# Side-chain recognition between a minibinder and a virulence factor domain

The target is a virulence factor domain-containing protein from the Terrabacteria group.

Target sequence, possibly one domain of the protein: MGRSKFQVMYWKHIPSQVKAWEGDIQAKRMLPDYFQAAIDAYAMKDGSTDMDAYLDGWHWADAEERDGTPDEVIEVVVQELTAANPRSSLLNPT

Starting minibinder: SEEELDELFEDFIKLVLRALANPALSQADIMAIVEEGAREAKKRGEEAGRYFEKHLKELVRKLNQ

Co-folded model of the target and the binder:
């Protein structure tokens, strides 16, 4: 069973996209559009509309490993992130 | 105006982020987006053009790894 590495791109605490790889084989996926909408809303409310502050929020998390090909791992990780962050939770924070 | 520049910059940031997630696009394709953003901003002043280029390049450098 092959193992792939993956990383999640975040703006502060909100995920945006995932990349996964095993050797030279790579897969990438943008999360559903509501994640970016949540980033936009949070940046406006948090006062991170200054460009330097906004850019500082973007980062890749540390790599993790999972059993599976890059495509298999990316599907699982995207589903986990989506299930953990339903649209209503991200777009209607308290 | 500054508000119009901010909206333009946000549009190009999103274009860069989508390009980073597209496996069909090369590094040169992503940098072409940066250069277009700088060109659009430059229509509103040289400093705006340098600002876009600097920050969009930094975004790519930070995330295109």
């Amino acid at each position: 069973m092959g193992r792939s590495k993956f990383q999640v791109m975040y703006w502060k605490h909100i995920p945006s996209q995932v990349k996964a790889w095993e050797g030279d084989i790579q897969a990438k996926r943008m999360l559903p559009d509501y994640f970016q909408a949540a980033i936009d809303a949070y940046a406006m409310k948090d006062g991170s509309t200054d460009m330097d502050a906004y850019l500082d929020g973007w980062h890749w998390a540390d790599a993790e490993e999972r059993d599976g090909t890059p495509d298999e791992v990316i599907e699982v990780v995207v589903q986990e992130l989506t299930a953990a962050n339903p649209r209503s939770s991200l777009l209607n924070p308290t | 105006s500054e508000e119009e520049l901010d909206e333009l910059f946000e549009d190009f940031i999103k274009l860069v982020l989508r390009a980073l997630a597209n496996p069909a696009l090369s590094q040169a394709d992503i940098m072409a987006i940066v250069e277009e953003g700088a060109r659009e901003a430059k229509k509103r002043g040289e400093e705006a053009g340098r600002y876009f280029e600097k920050h969009l390049k930094e975004l790519v450098r930070k995330l295109n790894q």

All structures and binding outcomes described here are computed predictions, and none is an experimental measurement.

## Around the target's Met30, Trp60 and Leu55

The first round pairs A21H with Q65E and scores far below the starting design, which is the reference until a variant outscores it. Ala21, in the binder's first helix, rests against the target's Met30, while Gln65 at the binder's tail only brushes the target's Lys19. The variant cannot be placed reliably on the target. Histidine may be too bulky beside Met30, but the effects of the two swaps cannot be separated.

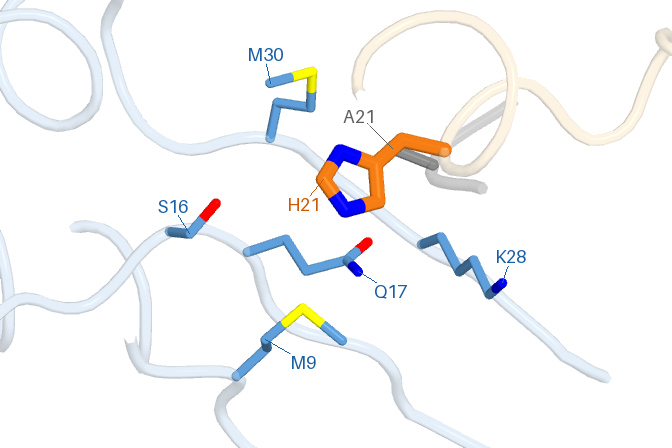
A21H near the target's Gln17, Lys28 and Met30, with the old side chain gray, the new one orange and target residues blue. The close-ups each come from a single predicted structure, whose polar contacts are dashed; the text goes by what most predictions agree on, which may be fewer bonds.

L63W, in the binder's third helix, brings a large predicted loss. The original leucine touches the target's Met9, Trp58 and His59 and forms a backbone hydrogen bond with its Trp60. No dependable binding mode emerges with tryptophan, suggesting that this site cannot accommodate so large a ring.

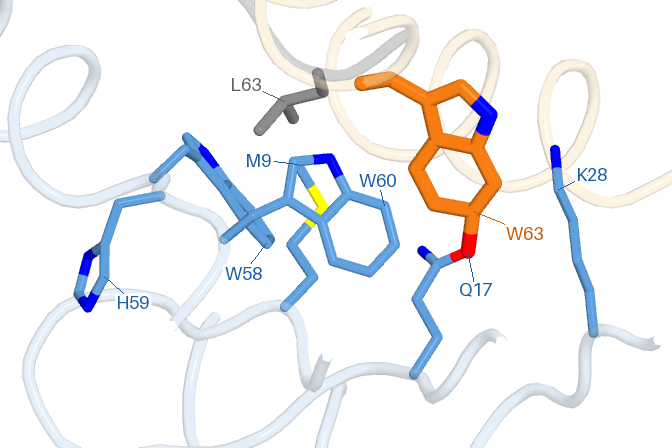
L63W among the target's Met9, Trp58, His59 and Trp60.

Together, H55L and L59E are predicted to diminish binding sharply. The binder's His55 lies against the target's Met51 and Leu55 and hydrogen-bonds to its Asp52, while the binder's Leu59 covers the target's Leu55 and Trp58. The variant's position on the target is uncertain. Either removing a hydrogen-bonding group or setting a carboxylate against nonpolar side chains could be costly.

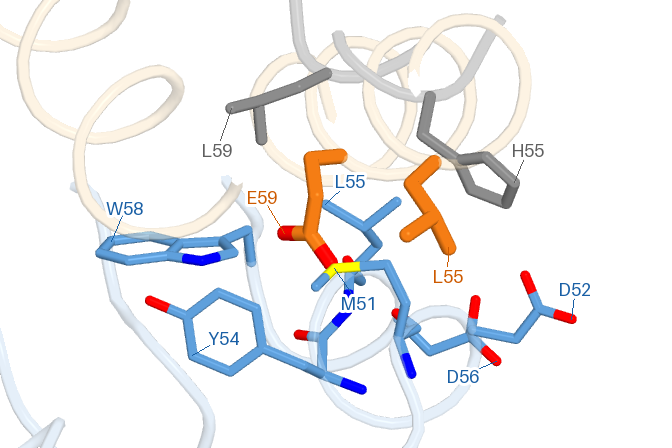
H55L and L59E overlaid on the reference's pose, beside the target's Met51, Asp52, Leu55 and Trp58.

## The first helix at the target's Lys28 and Thr49

L20Y yields a predicted gain, and this variant becomes the reference. Leucine offers only a backbone hydrogen bond to the target's Lys28. Tyrosine keeps that bond and also lies against the target's Lys28 and Trp60, probably because its broad ring reaches surface that leucine cannot. The binder's third helix adjusts too: its Lys62 gains contacts with the target's Trp58 and Trp60, while its Leu63 leaves the target's Trp58 and His59.

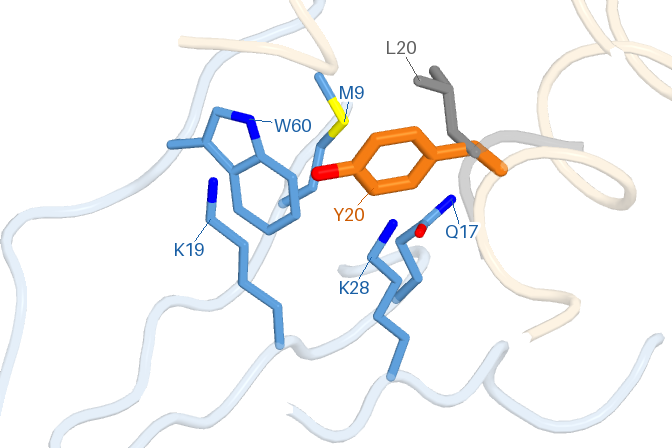
L20Y beside the target's Lys19, Lys28 and Trp60.

E10R is predicted to boost binding greatly and joins L20Y in the reference. Glutamate has no stable partner here, whereas arginine hydrogen-bonds to the backbone of the target's loop residue Thr49 and lies along both that residue and Tyr54. Its reach and hydrogen-bond donors plausibly explain the gain, and positive charge may suit this acidic region. The binder's Leu5, Asp6 and Phe9 also gain contacts with the target's Met51, Asp50 and Tyr54, respectively.

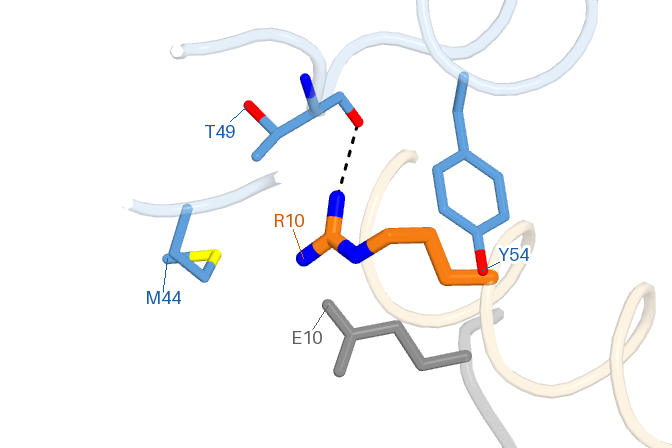
E10R with the target's Met44, Thr49 and Tyr54.

## Around the target's Asp50 and Met51

The round combining Y51V and E58L is predicted to be neutral, so neither swap is kept. The binder's Tyr51 touches the target's Met51 and hydrogen-bonds to its Asp52, whereas valine merely grazes the methionine. At binder position 58, leucine meets the target's Leu55 as glutamate does. Both swaps may matter little, or their effects may cancel.

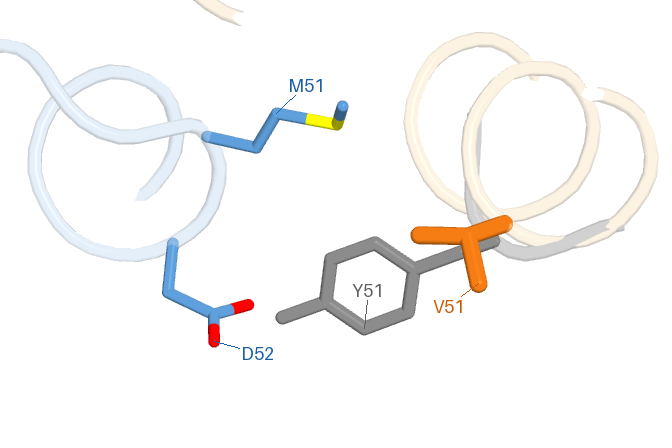
Y51V next to the target's Met51 and Asp52.

D6T scores below the reference. The binder's Asp6 contacts the target's Thr49 and Asp50, but threonine reaches only Thr49. The binder's Arg10, one helical turn away, also loses its hydrogen bond to the target, so the aspartate may help hold the arginine in position.

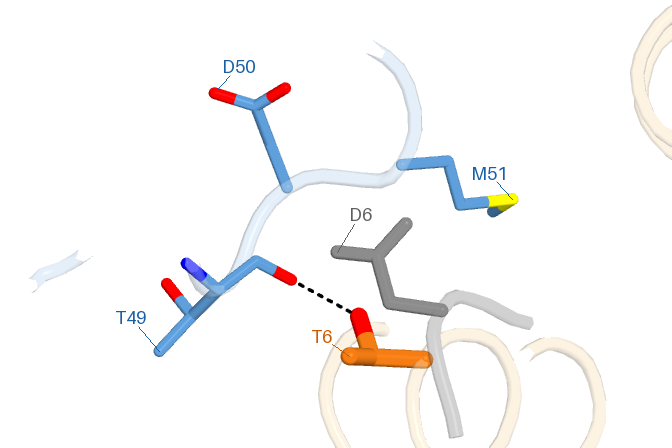
D6T beside the target's Thr49, Asp50 and Met51.

## The target's strands and the helix bearing Asp40

L17I is predicted to be deleterious. Both side chains meet the target's Trp58, and the backbone hydrogen bond to its Gln17 persists. Isoleucine even adds contact with the target's Met30, although the binder's Phe9 loses touch with the target's Tyr54. The local contacts do not explain the loss; branching close to the backbone may alter how the helix sits.

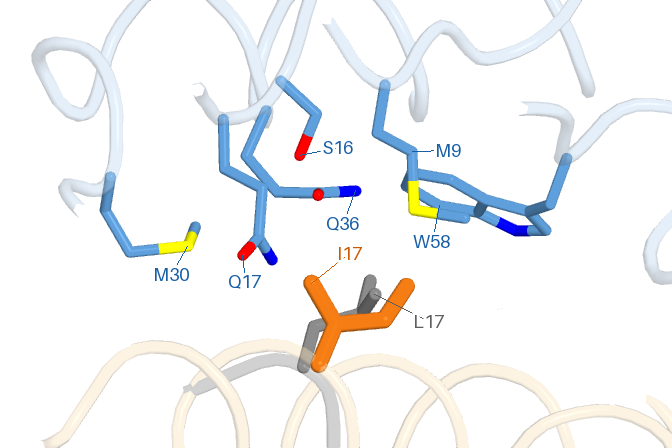
L17I among the target's Gln17, Met30 and Trp58.

Q65S leaves predicted binding about the same and is not adopted. Either residue at the binder's terminus forms a backbone hydrogen bond with the target's Lys19, an interaction that should depend little on the side chain.

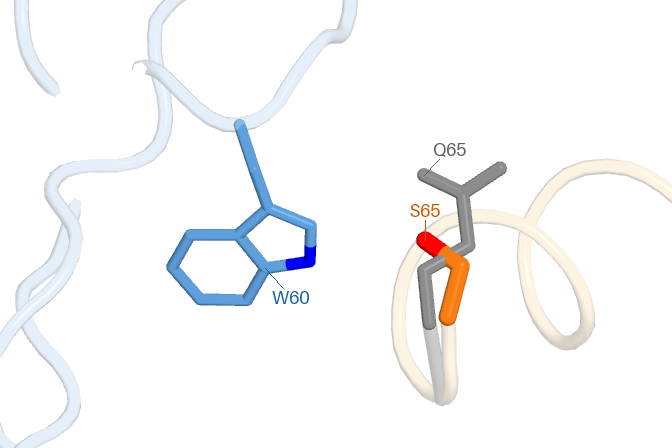
Q65S with the target's Trp60.

A predicted loss follows from K14R with F52V. Arginine at binder position 14 preserves lysine's contact with the target's Gln36 and its salt bridge to Asp40. Valine at binder position 52, however, gives up phenylalanine's contact with the target's Met51. That missing nonpolar contact is a plausible cause, though neither swap is tested alone.

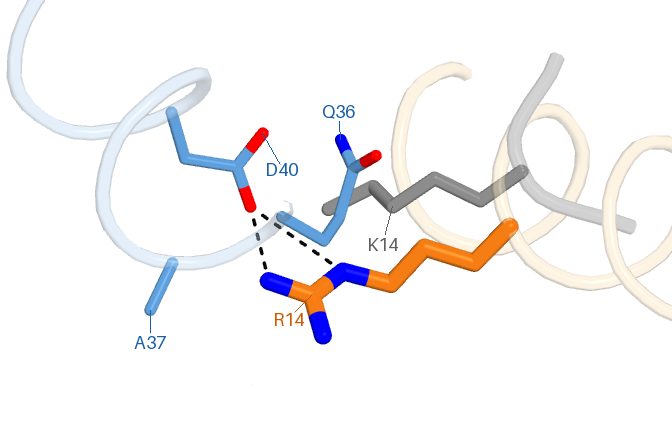
K14R facing the target's Gln36, Ala37 and Asp40.

## The nonpolar surface around the target's Leu55, Trp58 and Trp60

The pair F9Y and L17S scores far below the reference. The binder's Phe9 spans the target's Met51, Tyr54 and Leu55, of which tyrosine retains only Met51. Serine at binder position 17 loses both the contact with the target's Trp58 and the backbone bond to its Gln17. Each swap brings a hydroxyl to a nonpolar contact, and either or both could account for the loss.

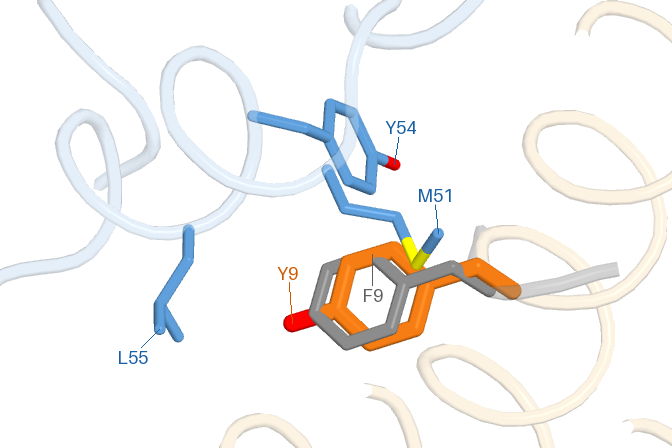
F9Y with the target's Met51, Tyr54 and Leu55.

K62V is predicted to be strongly deleterious. The binder's Lys62 lies against the target's Trp58 and donates hydrogen bonds to the target backbone at Leu55 and Trp58. Valine does neither, keeping only the backbone bond to the target's Trp60. Lysine appears to suit this site because it combines a long hydrocarbon stem with a polar tip.

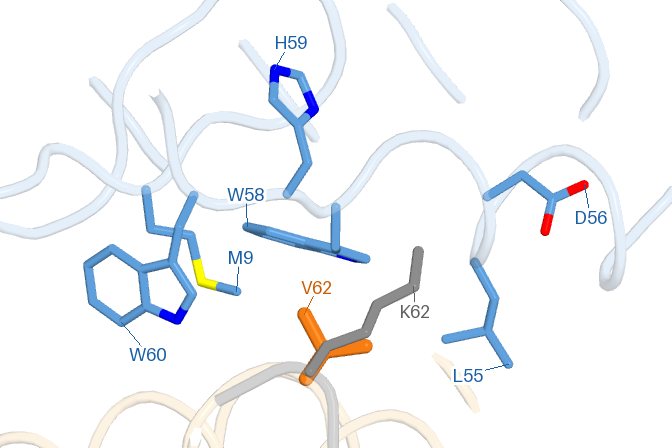
K62V near the target's Leu55, Asp56, Trp58 and Trp60.

With L59K, binding is predicted to diminish. Lysine maintains leucine's contacts with the target's Leu55 and Trp58 and adds hydrogen bonds to their backbones. Contacts along the binder's first helix rearrange, however, with losses at Leu5, Asp6 and Phe9 and gains farther along. The new bonds may not repay the cost of partly burying a charge, a reading also consistent with the earlier pair containing L59E.

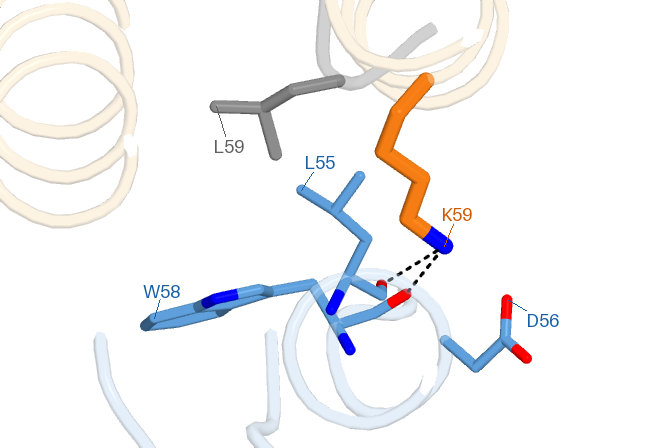
L59K beside the target's Leu55, Asp56 and Trp58.

L63V scores about level with the reference, which keeps its leucine. Valine preserves both the contact with the target's Met9 and the backbone bond to its Trp60, so a smaller aliphatic side chain seems sufficient.

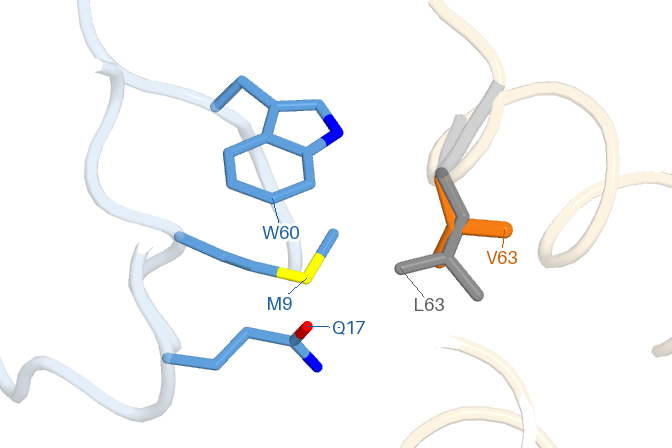
L63V with the target's Met9, Gln17 and Trp60.

E58K produces a predicted loss. Like glutamate, lysine touches the target's Leu55, and it adds a salt bridge to the target's Asp56. Meanwhile the binder's Leu5, Asp6 and Phe9 lose the contacts they gained with E10R. A salt bridge on the third helix may be worth less than close seating of the first.

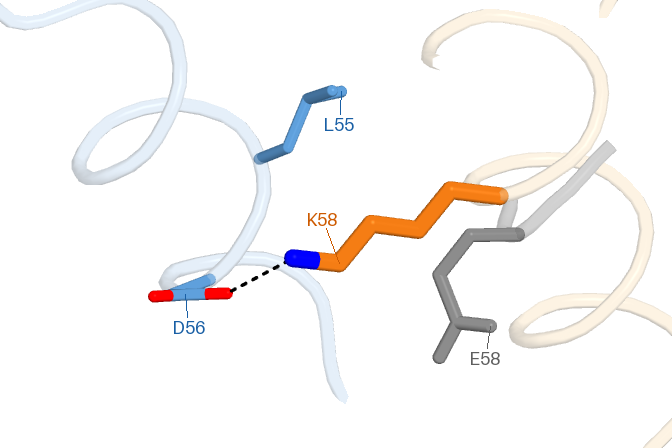
E58K next to the target's Leu55 and Asp56.

Y20G scores below the reference. Glycine retains the backbone bond to the target's Lys28 but has nothing to replace the ring's contacts with that lysine and Trp60. Leucine also lacks those contacts and also trails tyrosine, which points to the ring as the useful feature. Glycine may additionally loosen the helix.

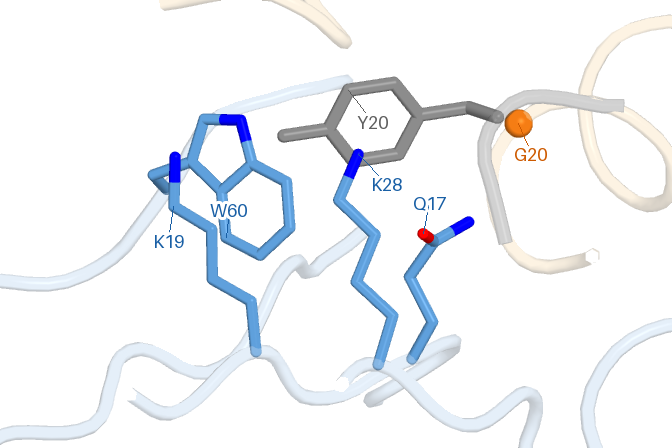
Y20G beside the target's Lys19, Lys28 and Trp60.

For L63T, the predicted loss is large. The backbone bond to the target's Trp60 survives, but leucine's contact with the target's Met9 disappears. Threonine is close in size and shape to the tolerated valine, so its hydroxyl is the likely problem. Taken with L63W, this suggests a site that selects for both nonpolar character and moderate size.

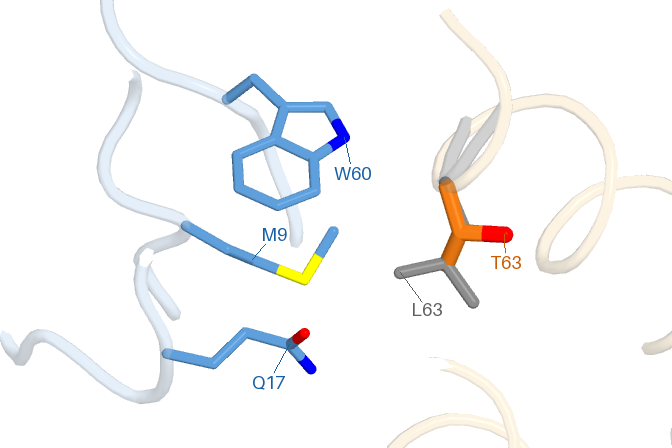
L63T with the target's Met9, Gln17 and Trp60.

## The first helix at the target's Tyr54

E7A with I13A is predicted to be beneficial, and both swaps enter the reference. Binder position 7 has no lasting target contact as either residue. The binder's Ile13 touches the target's Tyr54 and Trp58, whereas alanine touches only Tyr54. Elsewhere, the binder's Asp6 gains a hydrogen bond to the backbone of the target's Met51, and the binder's Arg18 meets the target's Met30. A smaller residue 13 may let the helix settle closer, and alanine favors helices at either position, but neither swap can be credited alone.

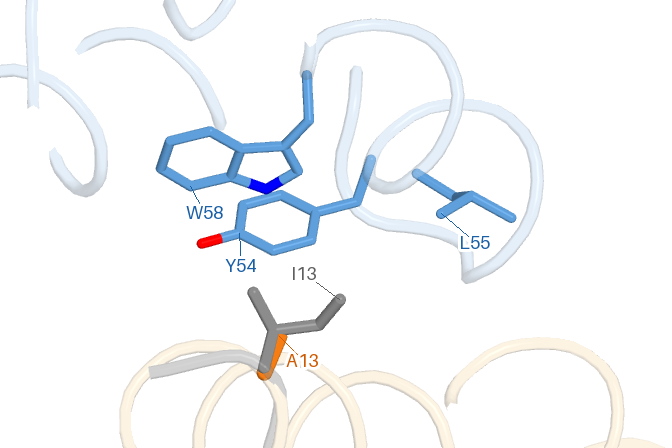
I13A near the target's Tyr54, Leu55 and Trp58.

## The assembled interface

The best design overall carries E7A, E10R, I13A and L20Y. It scores far above the start, and its interface is predicted with confidence.

Final sequence: SEEELDALFRDFAKLVLRAYANPALSQADIMAIVEEGAREAKKRGEEAGRYFEKHLKELVRKLNQ

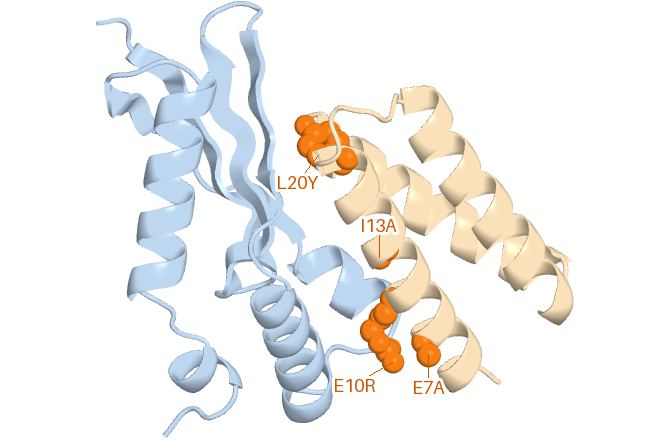
The whole final complex, with the target pale blue, the binder pale orange and side chains that differ from the start as orange spheres.

## What the target favors in a binder

On the binder's first helix, the predictions favor arginine at position 10, reaching the target's Thr49 backbone and Tyr54, and tyrosine at 20, against the target's Lys28 and Trp60. They prefer aspartate to threonine at 6 and leucine to isoleucine at 17. Evidence from paired swaps, which is less direct, supports phenylalanine at 9 and alanine at 7, 13 and 21.

On the third helix, they favor lysine at 62 to bond with the target's backbone, leucine at 59 over the target's Leu55 and Trp58, and leucine or valine at 63 against the target's Met9. The binder's Phe52 and His55, both touching the target's Met51, also appear worth keeping, although each is changed only in a pair. The binder's terminal residue accepts glutamine or serine.

The predictions argue against charge at binder position 59, a short nonpolar side chain at 62, and a bulky or polar one at 63. They also caution against judging a swap by the contacts it adds: a new hydrogen bond or salt bridge can accompany weaker predicted binding when the first helix loses contacts around the target's Asp50, Met51 and Tyr54.